The target is an ABM domain-containing protein from Bacteroidota, and the sequence used may be one domain of it. The site is a largely helical surface, with hydrophobic side chains bordered by polar and acidic ones.

Target sequence: MSNIQVTAKFKIHPGKEEAFKELAQACMASVKEKDTGTLQYDWYFSQDGSECRVRETYTNSNAVLAHVTNLGPLFGQVLELSEFTPEIYGDASDALVGVVEAFSPEVFAQYQGL

Starting binder, a 94-residue helical miniprotein: QTLLEKLETLEASLERIAEEGTDPEQLKATFIFIAVFLAIFAAKAGQGDLYSKFVKLYNKMKSNDDDDDFDDFYEKFDELKELLKEFIKKERER

The two are predicted to dock like this:
Amino acid sequence: MSNIQVTAKFKIHPGKEEAFKELAQACMASVKEKDTGTLQYDWYFSQDGSECRVRETYTNSNAVLAHVTNLGPLFGQVLELSEFTPEIYGDASDALVGVVEAFSPEVFAQYQGL
Amino acid sequence: QTLLEKLETLEASLERIAEEGTDPEQLKATFIFIAVFLAIFAAKAGQGDLYSKFVKLYNKMKSNDDDDDFDDFYEKFDELKELLKEFIKKERER
């Protein structure tokens, strides 16, 4: 099965940028401690710090689900400070697509790659 | 998309995934995932009692992650379904 890539897009609520960065550190620590199927988890901020993109690579769809369950309430804290929109790339399972539908995801199947 | 629409989407997805003969480990991961989203939605909606119940259920499911006894897990799944129905009802009455 091919890898799944996710870009998590966050628009950070005004005045919440420093709190959001503290939560980002906690999320990275959680991945390091708990995730086994997360191959990439890189955090990027816009020049003015108002937006964040997380570039994520997972071994499969189940690893995406496991990542969110490992974050647990921490993911909820991130979403209190921001507006979240996921982009999902790859052959995402029906289960993964079904559960993220509530966030109006953009889902793209792979055409070709190197 | 309104909160009610999101909750109804999750309910439909939960039922479809349970019916399709999904691999038991993937099914377990999916239910735990849904509990996280429901806790988030309850917090955003100001539903403190539901939030506490979803978090408690998440913790119970997560602590049993290494347990091969899926009968106990299905009891928690039924609880998740009932809490989701309660949440939908409260949101419709808003």

Nothing here is measured: all structures and effects on binding are computed predictions. Each variant is built on the current lead, the best design so far, and its edits carry forward only if it takes over.

## Variant 1

Alanine goes in place of Phe33, which reaches from the binder's second helix to target Leu65, Val68, Val99 and Val100. For this edit, predicted binding is much higher, and the variant becomes the lead. Ala33 touches only target Val68, while binder Phe37 gains target Val68 and Val99. Removing one ring probably lets its neighbour settle into the hydrophobic patch.

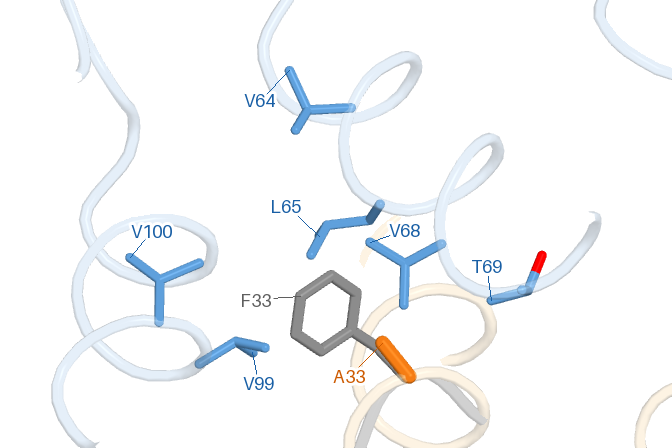
Alanine (orange) in place of Phe33 (gray), with target Leu65, Val68, Val99 and Val100 (blue). The close-ups each come from a single predicted structure, whose polar contacts are dashed; the text follows the consensus of the predictions, so the two can differ.

## Variant 2

Valine goes in place of Leu10, phenylalanine in place of Gln26 and alanine in place of Tyr58. The originals, one per helix, respectively touch target Ala102; Ser93 and Ala95; and Thr69, Gly72 and Pro73. Carrying these edits, the binder forms a far weaker predicted interaction than the current lead. It cannot be placed reliably, so contacts cannot explain the loss.

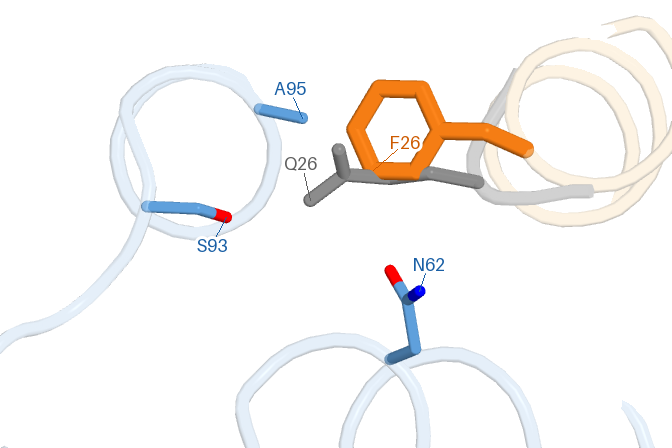
Phenylalanine in place of Gln26, with target Asn62, Ser93 and Ala95.

## Variant 3

Arginine goes in place of Thr9, which rests on target Glu101, and phenylalanine in place of Tyr58, which hydrogen-bonds to the backbone of target Thr69. This variant is expected to bind much less avidly than the current lead. Arg9 keeps its contact, but Phe58 loses the bond and the packing on target Gly72 and Pro73. The missing hydroxyl may be responsible, though it is not isolated.

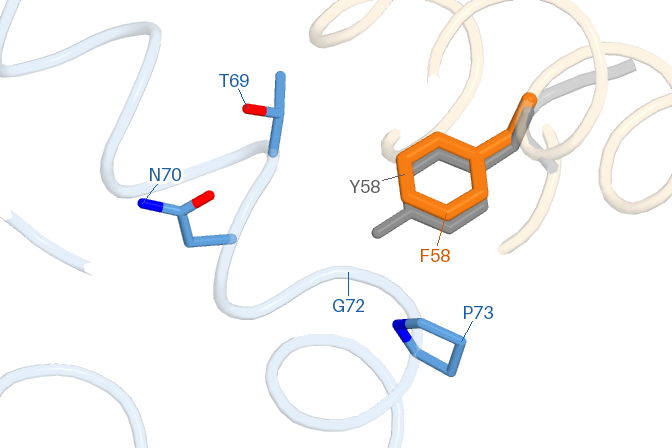
Phenylalanine in place of Tyr58, with target Thr69, Gly72 and Pro73.

## Variant 4

In the first helix, arginine goes in place of both Leu10, which touches target Ala102, and Glu20, which lies near the like-charged target Asp94. Predicted affinity is greatly diminished versus the current lead. Arg20 forms a salt bridge with Asp94 and Arg10 bonds to the target backbone, but binder Ser13 and Ile17 lose target Gly98 and Ala95. A long, charged residue at position 10 may dislodge the helix.

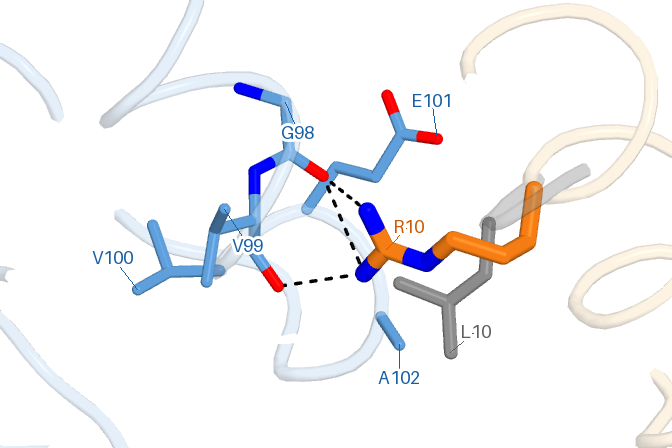
Arginine in place of Leu10, with target Gly98, Val99 and Ala102.

## Variant 5

Valine goes in place of Ile34, a second-helix residue lying against target Val99. The variant's computed affinity is higher, making it the lead. Val34 keeps that contact and binder Leu10 now shares it, suggesting that the shorter side chain allows closer packing.

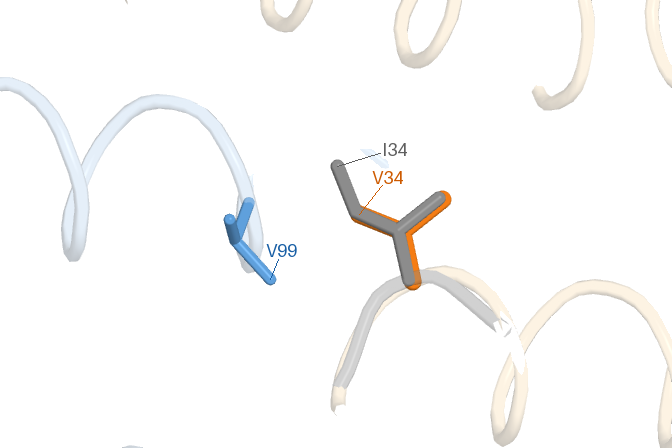
Valine in place of Ile34, with target Val99.

## Variant 6

Arginine goes in place of Ala33, which touches target Val68. With this edit, the modelled binder appears to bind far less tightly than the current lead. No dependable arrangement emerges, plausibly because this tight hydrophobic spot cannot house a bulky, charged group.

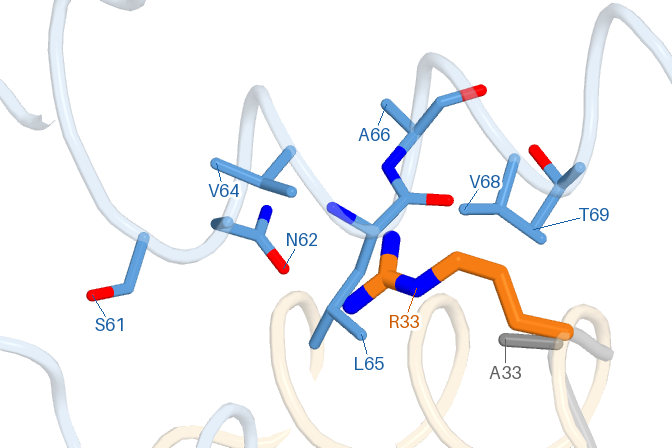
Arginine in place of Ala33, overlaid on the earlier design's pose, with target Leu65, Val68 and Thr69.

## Variant 7

Alanine goes in place of Phe41, a second-helix residue covering target Ala102 and Phe103. For this edit, predicted binding is much lower. Ala41 makes no lasting contact, and binder Leu10 loses target Val99 and Ala102. The ring probably helps seat the first helix as well.

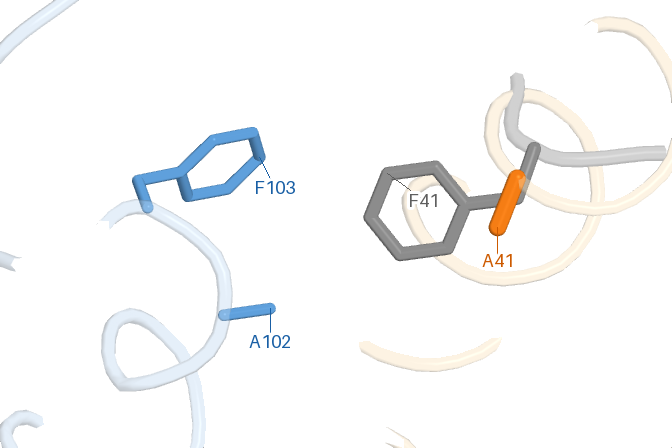
Alanine in place of Phe41, with target Ala102 and Phe103.

## Variant 8

Glutamine goes in place of Phe41, at the same target Ala102 and Phe103 patch. Carrying it, the binder forms a much weaker predicted interaction than the current lead. Its placement is uncertain, but a polar amide is presumably a poor substitute for the ring.

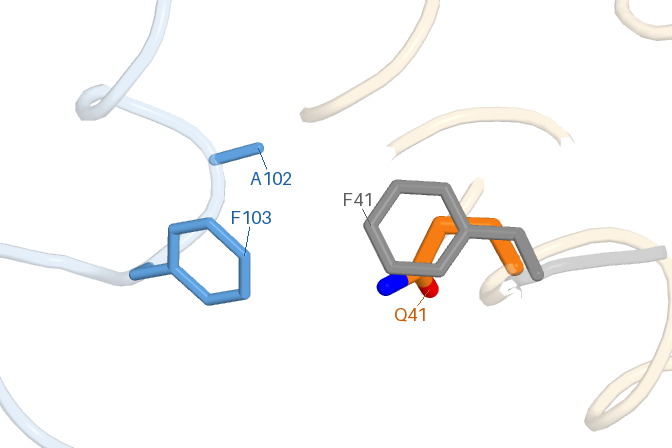
Glutamine in place of Phe41, with target Ala102 and Phe103.

## Variant 9

Asparagine goes in place of Thr30, which grazes target Leu65, Ala95 and Val99 from the second helix. This variant is expected to bind far less avidly than the current lead. Asn30 remains marginal, while binder Gln26 and Phe37 gain contacts and Leu10 and Ile17 lose some. These shifts do not clearly explain the drop, though asparagine's low helix propensity may contribute.

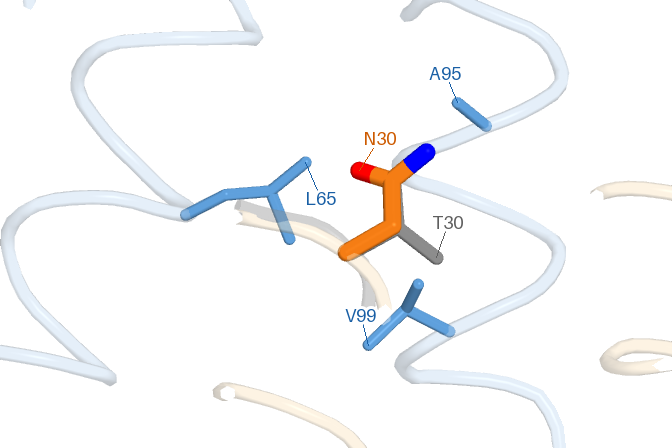
Asparagine in place of Thr30, with target Leu65, Ala95 and Val99.

## Variant 10

Tyrosine goes in place of the terminal Gln1, which hydrogen-bonds to target Ser104, and leucine in place of third-helix Lys62, which touches target Thr69 and bonds to Asn70. Predicted affinity is sharply diminished versus the current lead. Both new residues only brush the target, so either lost hydrogen bond could matter.

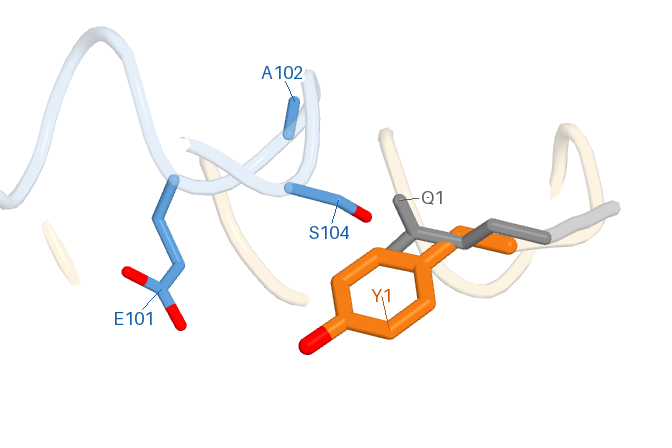
Tyrosine in place of Gln1, with target Glu101, Ala102 and Ser104.

## Variant 11

Leucine goes in place of Phe41, the ring against target Ala102 and Phe103. The variant's computed affinity is lower than the current lead's. Leu41 holds no steady contact, yet costs less than alanine or glutamine, suggesting that hydrophobic bulk partly replaces the ring.

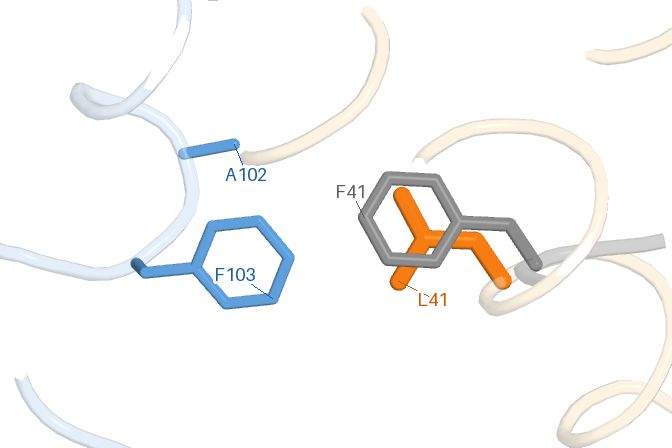
Leucine in place of Phe41, with target Ala102 and Phe103.

## Variant 12

Lysine goes in place of Gln1, which bonds to target Ser104, and glutamate in place of Gln26, which touches target Ala95. With both, the modelled binder appears to bind more tightly and becomes the lead. Glu26 keeps its contact and hydrogen-bonds to target Ser93, while Lys1 sits loosely near target Glu101. The new bond or charge attraction could each contribute.

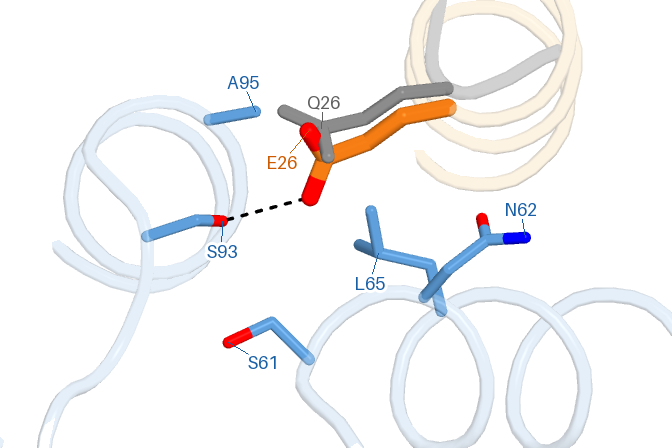
Glutamate in place of Gln26, with target Ser93 and Ala95.

## Variant 13

Leucine goes in place of second-helix Lys44, which lies against target Leu79 and bonds to its backbone. For this edit, predicted binding is lower. Leu44 meets target Glu80 instead, probably a poor exchange because its side chain cannot hydrogen-bond.

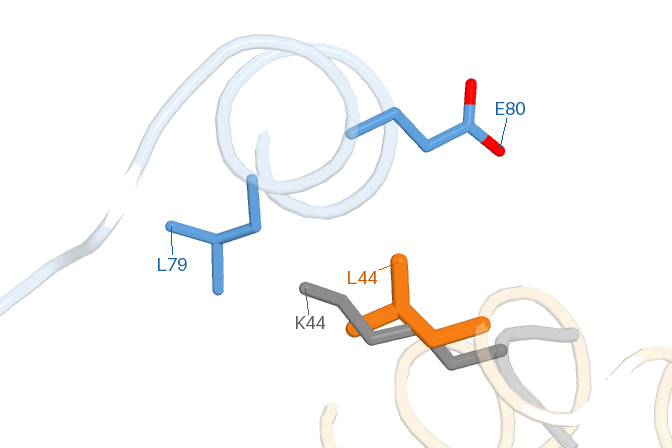
Leucine in place of Lys44, with target Leu79 and Glu80.

## Variant 14

Arginine goes in place of Lys1, which skims target Glu101, Ala102 and Ser104, and methionine in place of first-helix Ile17, which touches target Ala95. Carrying both, the binder forms a weaker predicted interaction than the current lead. Arg1 gains a salt bridge with target Glu101 and Met17 keeps its partner, so the contacts leave the loss unexplained.

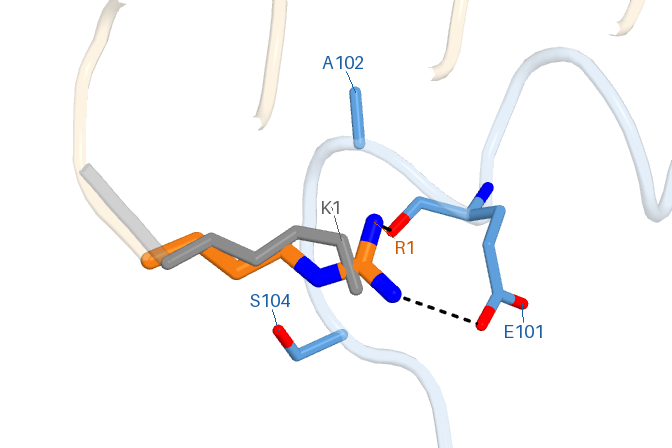
Arginine in place of Lys1, with target Glu101, Ala102 and Ser104.

## Variant 15

Glutamate goes in place of Ser13, and leucine in place of both Ile32 and Phe37. Ser13 bonds to the backbone of target Gly98, Ile32 touches target Thr69, and Phe37 spans target Val68, Phe75, Val99 and Phe103. This variant is expected to bind more avidly and becomes the lead.

Glu13 touches Gly98 without the bond, Leu32 only grazes Thr69, and Leu37 keeps all its partners except Val99. Binder Lys6, Thr9 and Arg16 gain target Phe103, Ala102 and Asp94 respectively, while binder Ile17, Thr30 and Ala33 lose contacts. The helices may reseat more favorably, but no single edit can be credited.

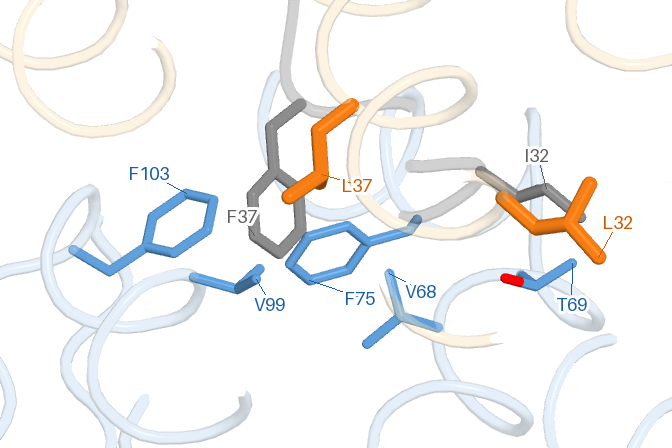
Leucine in place of Phe37 and Ile32, with target Val68, Thr69, Phe75 and Phe103.

## Variant 16

Tyrosine goes in place of Lys1, now salt-bridged to target Glu101, and arginine in place of first-helix Lys6, which touches target Ala102 and Phe103. Predicted affinity is diminished versus the current lead. Arg6 adds a bond to the backbone of Ala102, but Tyr1 loses Glu101. The missing charge pair may outweigh that gain.

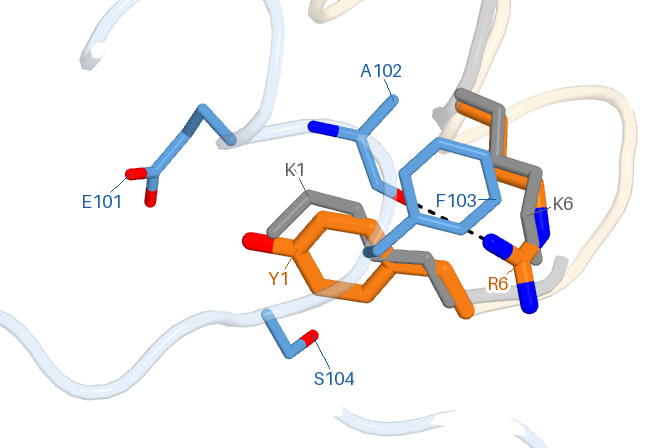
Tyrosine in place of Lys1 and arginine in place of Lys6, with target Glu101, Ala102 and Phe103.

## What the predictions favor

Variant 15 is the best design overall, with far stronger predicted binding than the start. It carries Lys1, Glu13, Glu26, Leu32, Ala33, Val34 and Leu37.

Final sequence: KTLLEKLETLEAELERIAEEGTDPEELKATFLAVAVLLAIFAAKAGQGDLYSKFVKLYNKMKSNDDDDDFDDFYEKFDELKELLKEFIKKERER

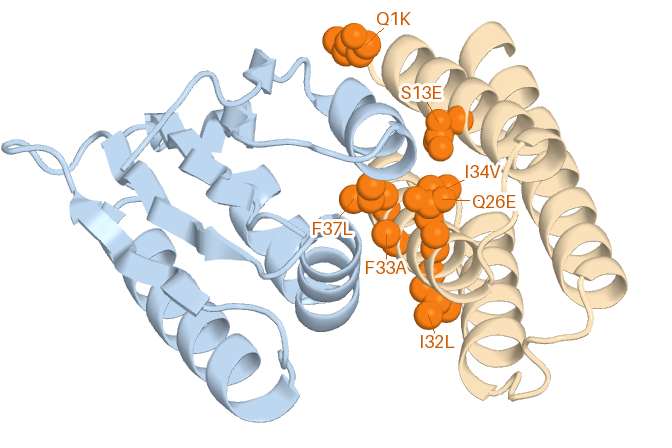
The final complex, with the target pale blue, the binder pale orange and side chains that differ from the start as orange spheres.

The predictions favor a carefully sized hydrophobic face on the binder's second helix: small Ala33 by target Leu65, compact Val34 on target Val99, Leu37 and Ile40 around target Phe75, and aromatic Phe41 on target Phe103. Binder Leu10 extends this face over target Val99 and Ala102.

At the rim, they favor keeping binder Thr30 and Lys44. Support for Lys1 near target Glu101, Glu26 near target Ser93, and retaining Leu10, Tyr58 and Lys62 comes only from combined edits. They disfavor bulk at binder position 33, smaller or polar residues at 41, and trading hydrogen-bonding rim residues for hydrophobic ones. An added salt bridge does not by itself ensure better predicted binding.